# Designing a nanobody against dihydroneopterin aldolase

The target is dihydroneopterin aldolase from Nocardioides, an enzyme of folate biosynthesis. The site combines a helical segment, neighboring strands and loops, with several acidic side chains set among hydrophobic ones. Every structure and binding outcome here is computed, and none comes from an experiment.

Target sequence: MSDELTIAGIEAFGHHGVFDFERREGQVFIIDLTLGLDTAPAAASDDLRDTVDYGSLVAKVKTAVETDPVDLIERLADRLANVALGDDRVEWARVTVHKPDAPIDATFRDVALTITRNKRTDS

Starting nanobody: QVQLVESGGGLVQAGGSLRLSCAASGFTFTNYPKHWYRQAPGKEREWVAAIGRNERYTHYADSVKGRFTISRDNAKNTVYLQMNSLKPEDTAVYYCNVYIFLSIFSGESYWGQGTQVTVSS

Here is the predicted structure of the unmutated complex.
């Protein structure tokens, strides 16, 4: 059973999308992360070396949204999950990509995709 | 049917302020992000600012960050551009823009007539 660290509402401006205007003009994306980890070592040691540096992680997530545009939020979400899984303490990552300005002419609050990725187990 | 009408331009000295307005009609205003663009004589039209469907989400060209503020009033179907600390290089015709979605894969940009902003040194 994993403990969970949640970082919600990371705002970043990116140019992901299939439409020309999305690539040219960009839009906001909102990222939520939930990290599965074991907090017992950090709780015992009170040592920063035993926990996830979530400040650095937020910066990496922002950069990943701001660069290298892709067509689909599925691909963006997968990229962001891999960023989160880059920390050895993270056992799995749940990523939500919000695209509130998705090009849809209707009344809605949000378009969001949530994925979960586990750390690979090599054998 | 889609109509965008800009106003509030004028002549101002460097360091001054102006507030541009864009009155919109002919579409469901609240469903669309809005943009300001500008075009100086002899130059290509350049993007200035964007506001999302949620007015909290704004973005600016680097050349205007910290000086310009985009906002919207959904009750009045109006987008604003507050321009402070104006510089001579801000001299341009300013255009309001919306991209109207026609289908899942297509749409069309609509532009207002523009409003002239002239910043003297």

Numbering is sequential along each chain and follows no antibody scheme. Target residues are always labelled as such, and all others belong to the nanobody, whose binding loops are CDR1, CDR2 and CDR3. Each trial mutates the baseline, meaning the best design so far, and is judged against it.

## Trial 1

Q: Is Y32H, in CDR1, tolerated without loss of predicted affinity?

A: No, predicted affinity drops. Like tyrosine, histidine hydrogen-bonds to target D105 and rests against it. Elsewhere, H35 loses its hydrogen bond to target E25 while framework Y37 gains packing there. These small shifts do not clearly explain the drop. The starting design remains the baseline.

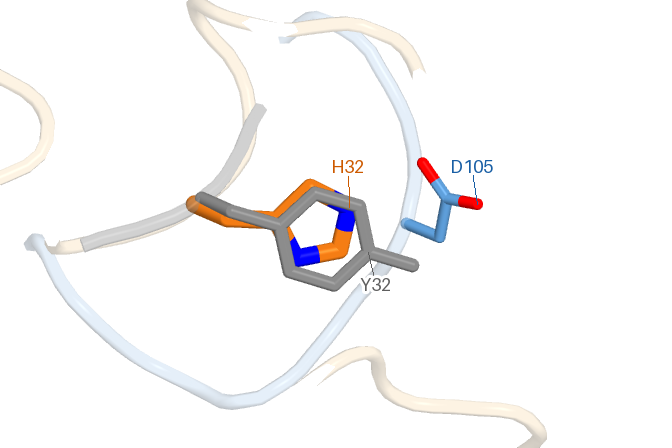
Y32H beside target D105, with the old side chain in gray, the new one in orange and the target in blue. Dashes in these pictures mark polar contacts in a single prediction; the text counts only contacts that most of the models share.

## Trial 2

Q: Does N31I+I104L, in CDR1 and CDR3, make the nanobody a less effective binder in the model?

A: Yes, far less effective. In the baseline, N31 hydrogen-bonds to target D105 and touches target A106, while the nanobody's I104 has no consistent partner. The variant has no reliable bound pose. Isoleucine cannot form asparagine's side-chain hydrogen bond, a plausible cause, though the two mutations are not separated.

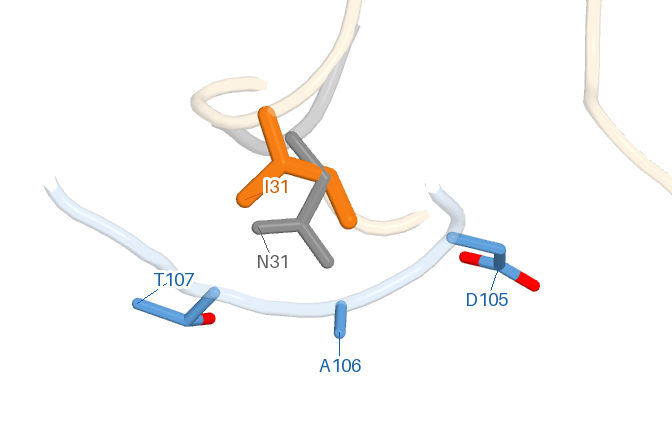
N31I with target D105, A106 and T107.

## Trial 3

Q: Is the N31T+N54L variant predicted to be a stronger or weaker binder than the baseline?

A: Much weaker. N54, in CDR2, only grazes target D101, so N31 has more contacts to lose. Threonine is polar, but shorter and branched near the backbone, and may not reach the same partners. The variant cannot be placed confidently on the target, and either mutation could be responsible.

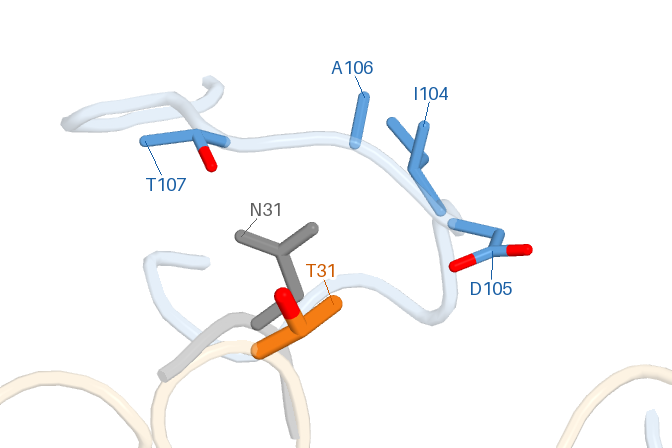
N31T with target I104, D105, A106 and T107.

## Trial 4

Q: Is the N31D+I104F variant expected to keep, gain or lose binding?

A: It is likely to lose binding. D31 trades target D105 and A106 for a hydrogen bond and packing with target T107, while F104 merely brushes target F19. Y32 stops packing against target D105, and hydrogen bonds vanish from H35 to target E25 and from R53 to the backbone of target I104. A negative charge near target D105 may be unfavorable, although I104F could also contribute.

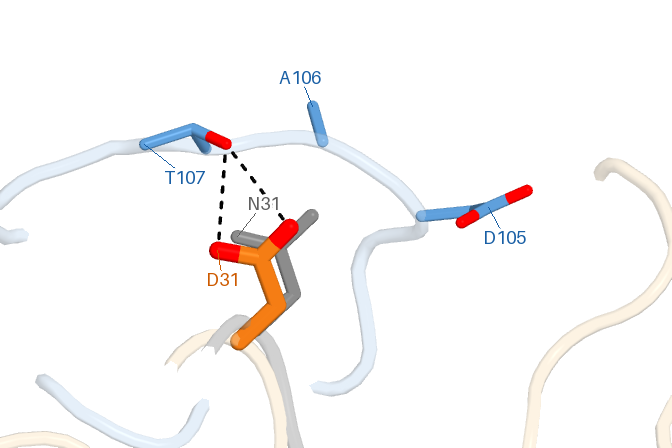
N31D with target D105, A106 and T107.

## Trial 5

Q: Can the nanobody tolerate H35W+I104L without losing computed affinity?

A: Yes, computed affinity is about unchanged. In CDR1, H35 hydrogen-bonds to target E25 and lies against it. Tryptophan gives up the bond but touches both target E25 and F21, so added aromatic contact may offset the loss. L104 only skims target F19. With no gain, the baseline stays.

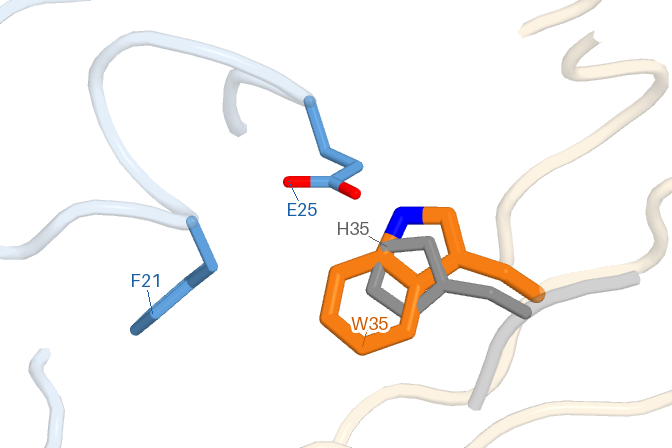
H35W with target F21 and E25.

## Trial 6

Q: Does Y99H+F101P, in CDR3, render the nanobody less effective at binding in the model?

A: No, more effective. H99 keeps tyrosine's contact with target F21 and adds packing and a hydrogen bond to target E25. P101 loses phenylalanine's reach to target F21 but still sits against target P103, I104 and D105.

Elsewhere, Y37 gains a hydrogen bond to target R24 and packing with target E25. N31 exchanges target D105 and A106 for a hydrogen bond to target T107, and R53 stops packing against target D101. The richer polar network around the target helix may explain the gain, but neither mutation can be credited alone. Both enter the baseline.

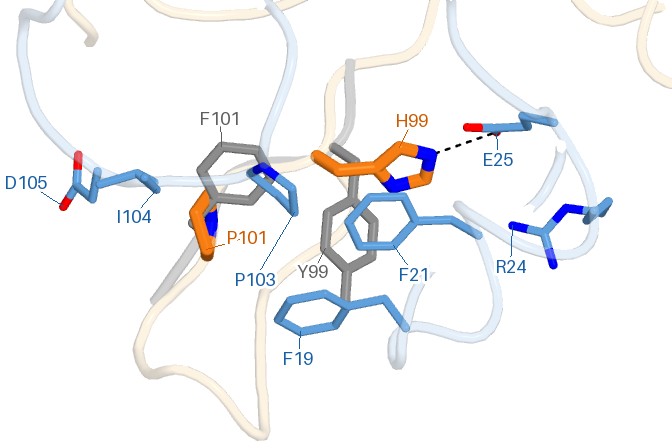
Y99H+F101P with target F19, F21, R24, E25, P103, I104 and D105.

## Trial 7

Q: Is N54I+P101M modelled as a stronger or weaker binder than the baseline?

A: Neither, it is about on par. Methionine keeps target P103 and reaches target F19 and F21, but gives up target I104 and D105. I54 only grazes target P100 and D101. R53 swaps its salt bridge with target D101 for packing and loses a hydrogen bond to the backbone of target R109. Gains and losses appear to cancel, and the pair is not kept.

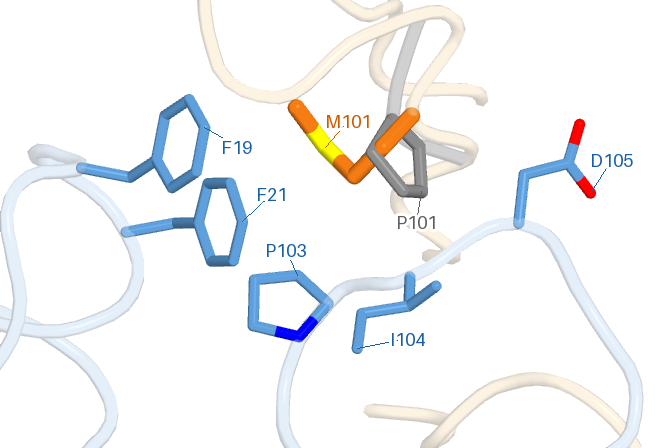
P101M with target F19, F21, P103, I104 and D105.

## Trial 8

Q: On the baseline carrying Y99H+F101P, should Y32H keep, gain or lose binding?

A: It is likely to gain binding. Here Y32 only hydrogen-bonds to target D105, whereas H32 also packs against it. N31 regains contact with target A106, and I100 now meets target D105. The smaller ring may let this target loop settle closer. The same mutation fares worse in trial 1, so its value evidently depends on the CDR3 background. Y32H joins the baseline.

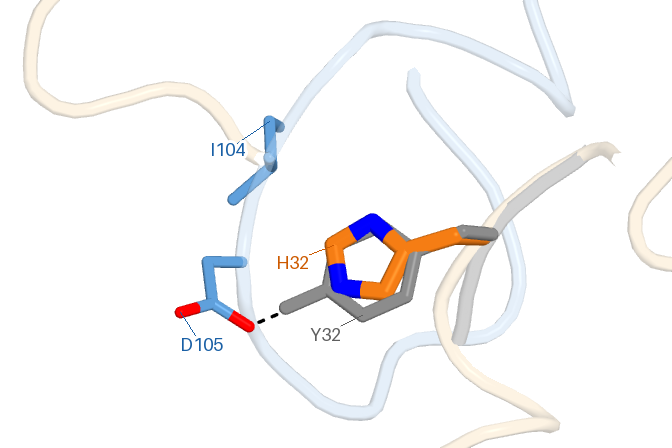
Y32H with target I104 and D105.

## Trial 9

Q: Is H99L tolerated without loss of predicted affinity?

A: No, predicted affinity falls sharply. Leucine still touches target F21 but loses both the hydrogen bond and the packing with target E25. Hydrogen bonds from Y37 to target R24 and from R53 to the backbone of target R109 also disappear. Histidine seems suited to this spot because it offers a ring to the phenylalanine and a polar group to the glutamate.

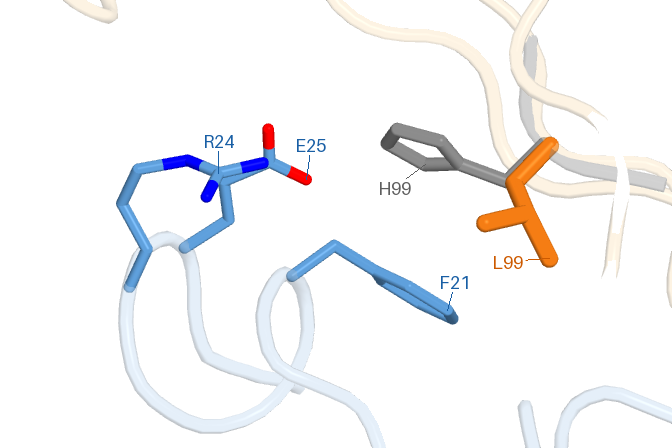
H99L with target F21, R24 and E25.

## Trial 10

Q: Is R56K, in CDR2, predicted to make binding less effective?

A: No, it is about equally effective. Lysine preserves arginine's salt bridge with target E11, suggesting that the positive charge matters more than the group carrying it. The baseline retains R56.

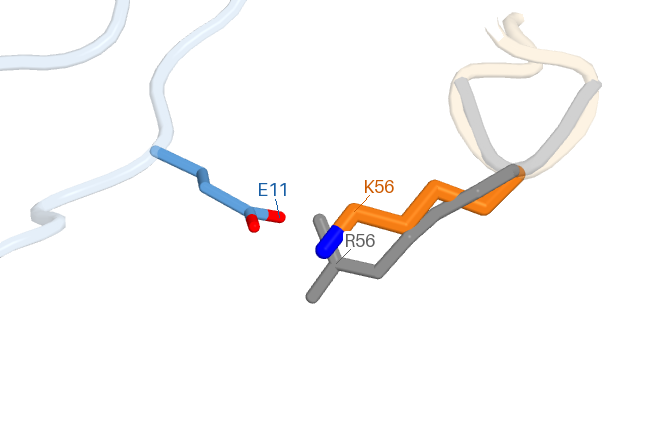
R56K with target E11.

## Trial 11

Q: Is the P33Y+N54R variant computed to bind more strongly or more weakly than the baseline?

A: Far more weakly. In the baseline, P33 of CDR1 rests against target D101 and N54 just brushes it. The variant yields no trustworthy pose, so its contacts cannot explain the result. Two larger side chains might crowd this loop, or losing proline might change the shape of CDR1.

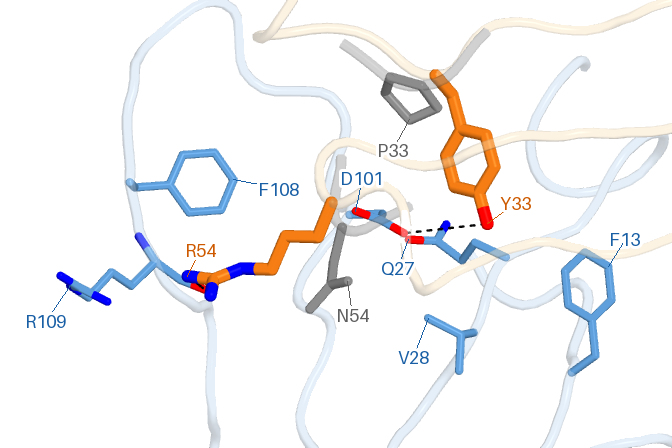
P33Y+N54R with target F13, Q27, V28, D101, F108 and R109.

## Trial 12

Q: Is Y57L, in CDR2, expected to keep, gain or lose binding?

A: It is likely to lose binding. Tyrosine covers target V28 and I30, a hydrophobic strand surface. Leucine keeps target V28 but exchanges target I30 for target P100. R53 also trades its salt bridge with target D101 for packing and loses its bond to the backbone of target R109. A broad, flat ring probably fits here better than a shorter, branched chain.

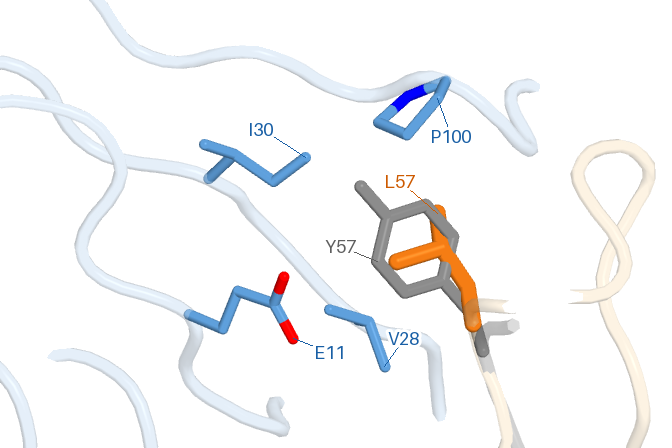
Y57L with target E11, V28, I30 and P100.

## Trial 13

Q: Is R56L+I100L tolerated with modelled affinity intact?

A: No, modelled affinity declines. The salt bridge from R56 to target E11 goes, as does the packing of I100, in CDR3, against target D105. Neither leucine finds a lasting contact. This fits a need for positive charge at position 56, but either loss could account for the decline.

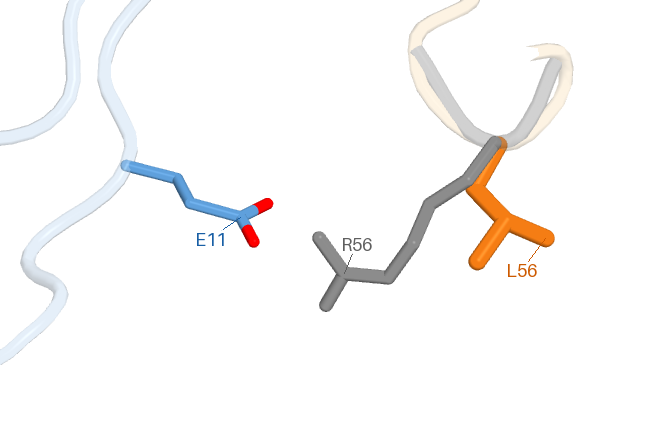
R56L with target E11.

## Trial 14

Q: Does N31L+H59V leave the nanobody a less effective binder in the prediction?

A: Yes, much less effective. In the baseline, N31 hydrogen-bonds to target T107 and touches target A106, while H59 of CDR2 leans on target F13. No dependable pose emerges for the variant. Leucine lacks the amide and valine lacks the ring, so both mutations may do harm.

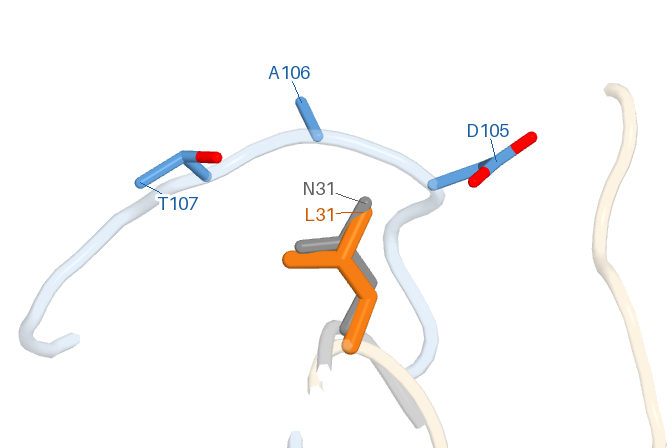
N31L with target D105, A106 and T107.

## Trial 15

Q: Is H32N+H99R predicted to be a stronger or weaker binder than the baseline?

A: Much weaker. N32 loses histidine's hydrogen bond and packing with target D105. R99 keeps target F21 but loses target E25, and its charge lands near target R24, where repulsion is likely. Y37 also loses its bond to target R24, and framework W47 its contact with target E25. Either mutation may contribute, and a nearby glutamate clearly does not guarantee arginine a salt bridge.

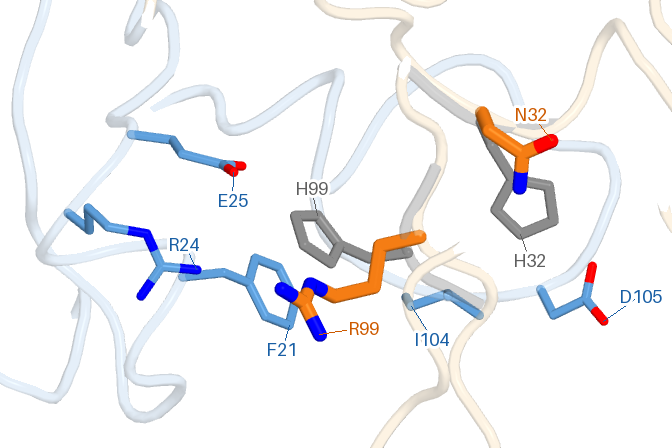
H32N+H99R with target F21, R24, E25, I104 and D105.

## Trial 16

Q: Should G107Y, in CDR3, keep, gain or lose binding?

A: It is likely to gain binding. Glycine, with no side chain, scarcely reaches target F19. Tyrosine lies against target F19 and F21 and hydrogen-bonds to target D20, with no contacts lost elsewhere. Its ring and hydroxyl appear well matched to two aromatic residues flanking an acid. G107Y joins the baseline.

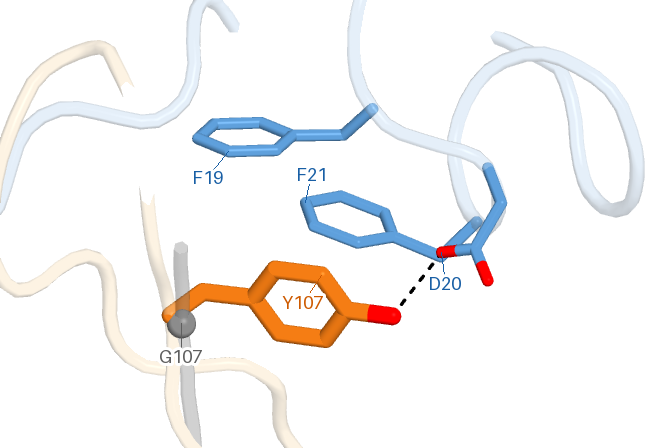
G107Y with target F19, D20 and F21.

## Trial 17

Q: Is R53W, in CDR2, tolerated without loss of computed affinity?

A: No, the computed loss is large. Arginine hydrogen-bonds to the backbone of target P100, F108 and R109 and packs against target F108. Tryptophan keeps the bond to target P100 and the one from its own backbone to target D101, and touches target D101 and R109. However, both bonds to target F108 and R109 go, along with the packing against target F108. A rigid ring with one donor probably cannot replace a flexible chain with several.

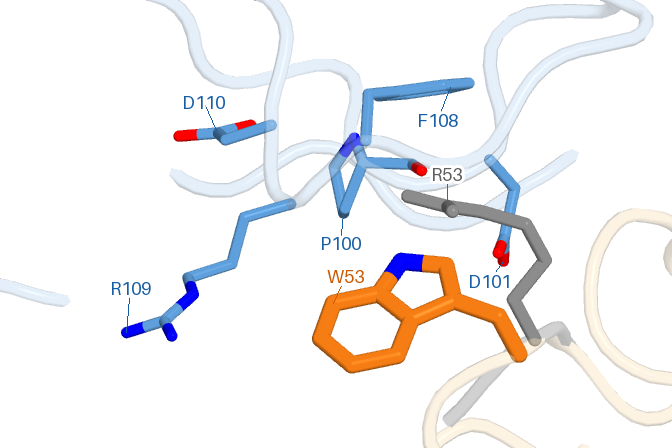
R53W with target P100, D101, F108, R109 and D110.

## Trial 18

Q: Is K34L+H35R, in CDR1, predicted to make the nanobody less effective at binding?

A: No, more effective. R35 keeps histidine's packing with target E25 and replaces its hydrogen bond with a salt bridge, although H99 no longer packs against that glutamate. Position 34 has no consistent target contact before or after. The salt bridge is a plausible explanation, but an indirect effect of K34L cannot be excluded. Both mutations are kept.

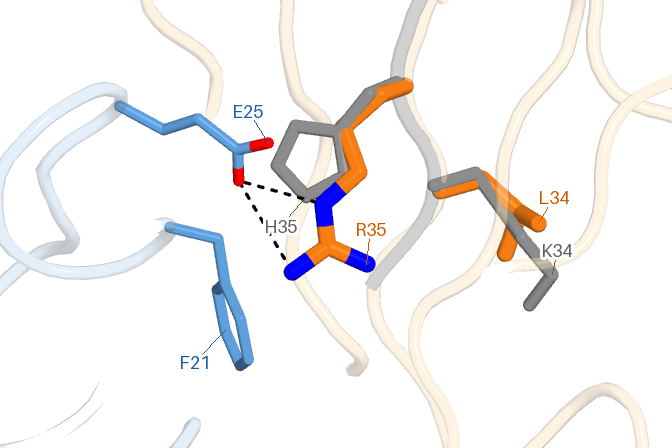
K34L+H35R with target F21 and E25.

## The resulting design

The best design overall carries Y32H+K34L+H35R+Y99H+F101P+G107Y. It is predicted to bind far better than the starting nanobody, and its interface is modelled with confidence.

Final sequence: QVQLVESGGGLVQAGGSLRLSCAASGFTFTNHPLRWYRQAPGKEREWVAAIGRNERYTHYADSVKGRFTISRDNAKNTVYLQMNSLKPEDTAVYYCNVHIPLSIFSYESYWGQGTQVTVSS

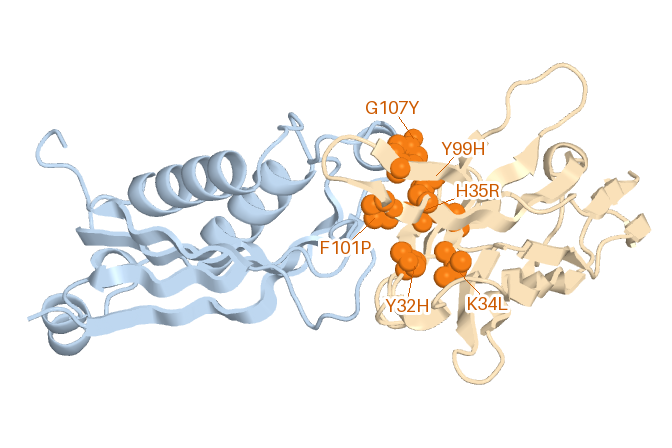
The final complex, with the target in pale blue, the nanobody in pale orange and the side chains that differ from the start as orange spheres.

## What this target wants from a binder

Around the target helix, the predictions favor polar partners combined with aromatic packing. Target E25 takes a salt bridge from R35, hydrogen bonds from H99 and Y37, and packing from W47. Y37 also bonds to target R24, while Y107 covers target F19 and F21 and bonds to target D20.

Along the target loop from P100 to R109, they favor hydrogen-bond donors: R53 for the backbone, N31 for target T107 and, once H99 and P101 are present, H32 for target D105. P33, I100 and P101 supply compact packing. On the strands, they favor rings, with Y57 over target V28 and I30 and H59 against target F13, plus arginine or lysine at position 56 for target E11.

The predictions argue directly against tryptophan at nanobody position 53 and leucine at 57 or 99. On the less certain evidence of paired mutations, they also discourage replacing N31, enlarging P33, removing the charge at position 56, or placing arginine at position 99 beside target R24.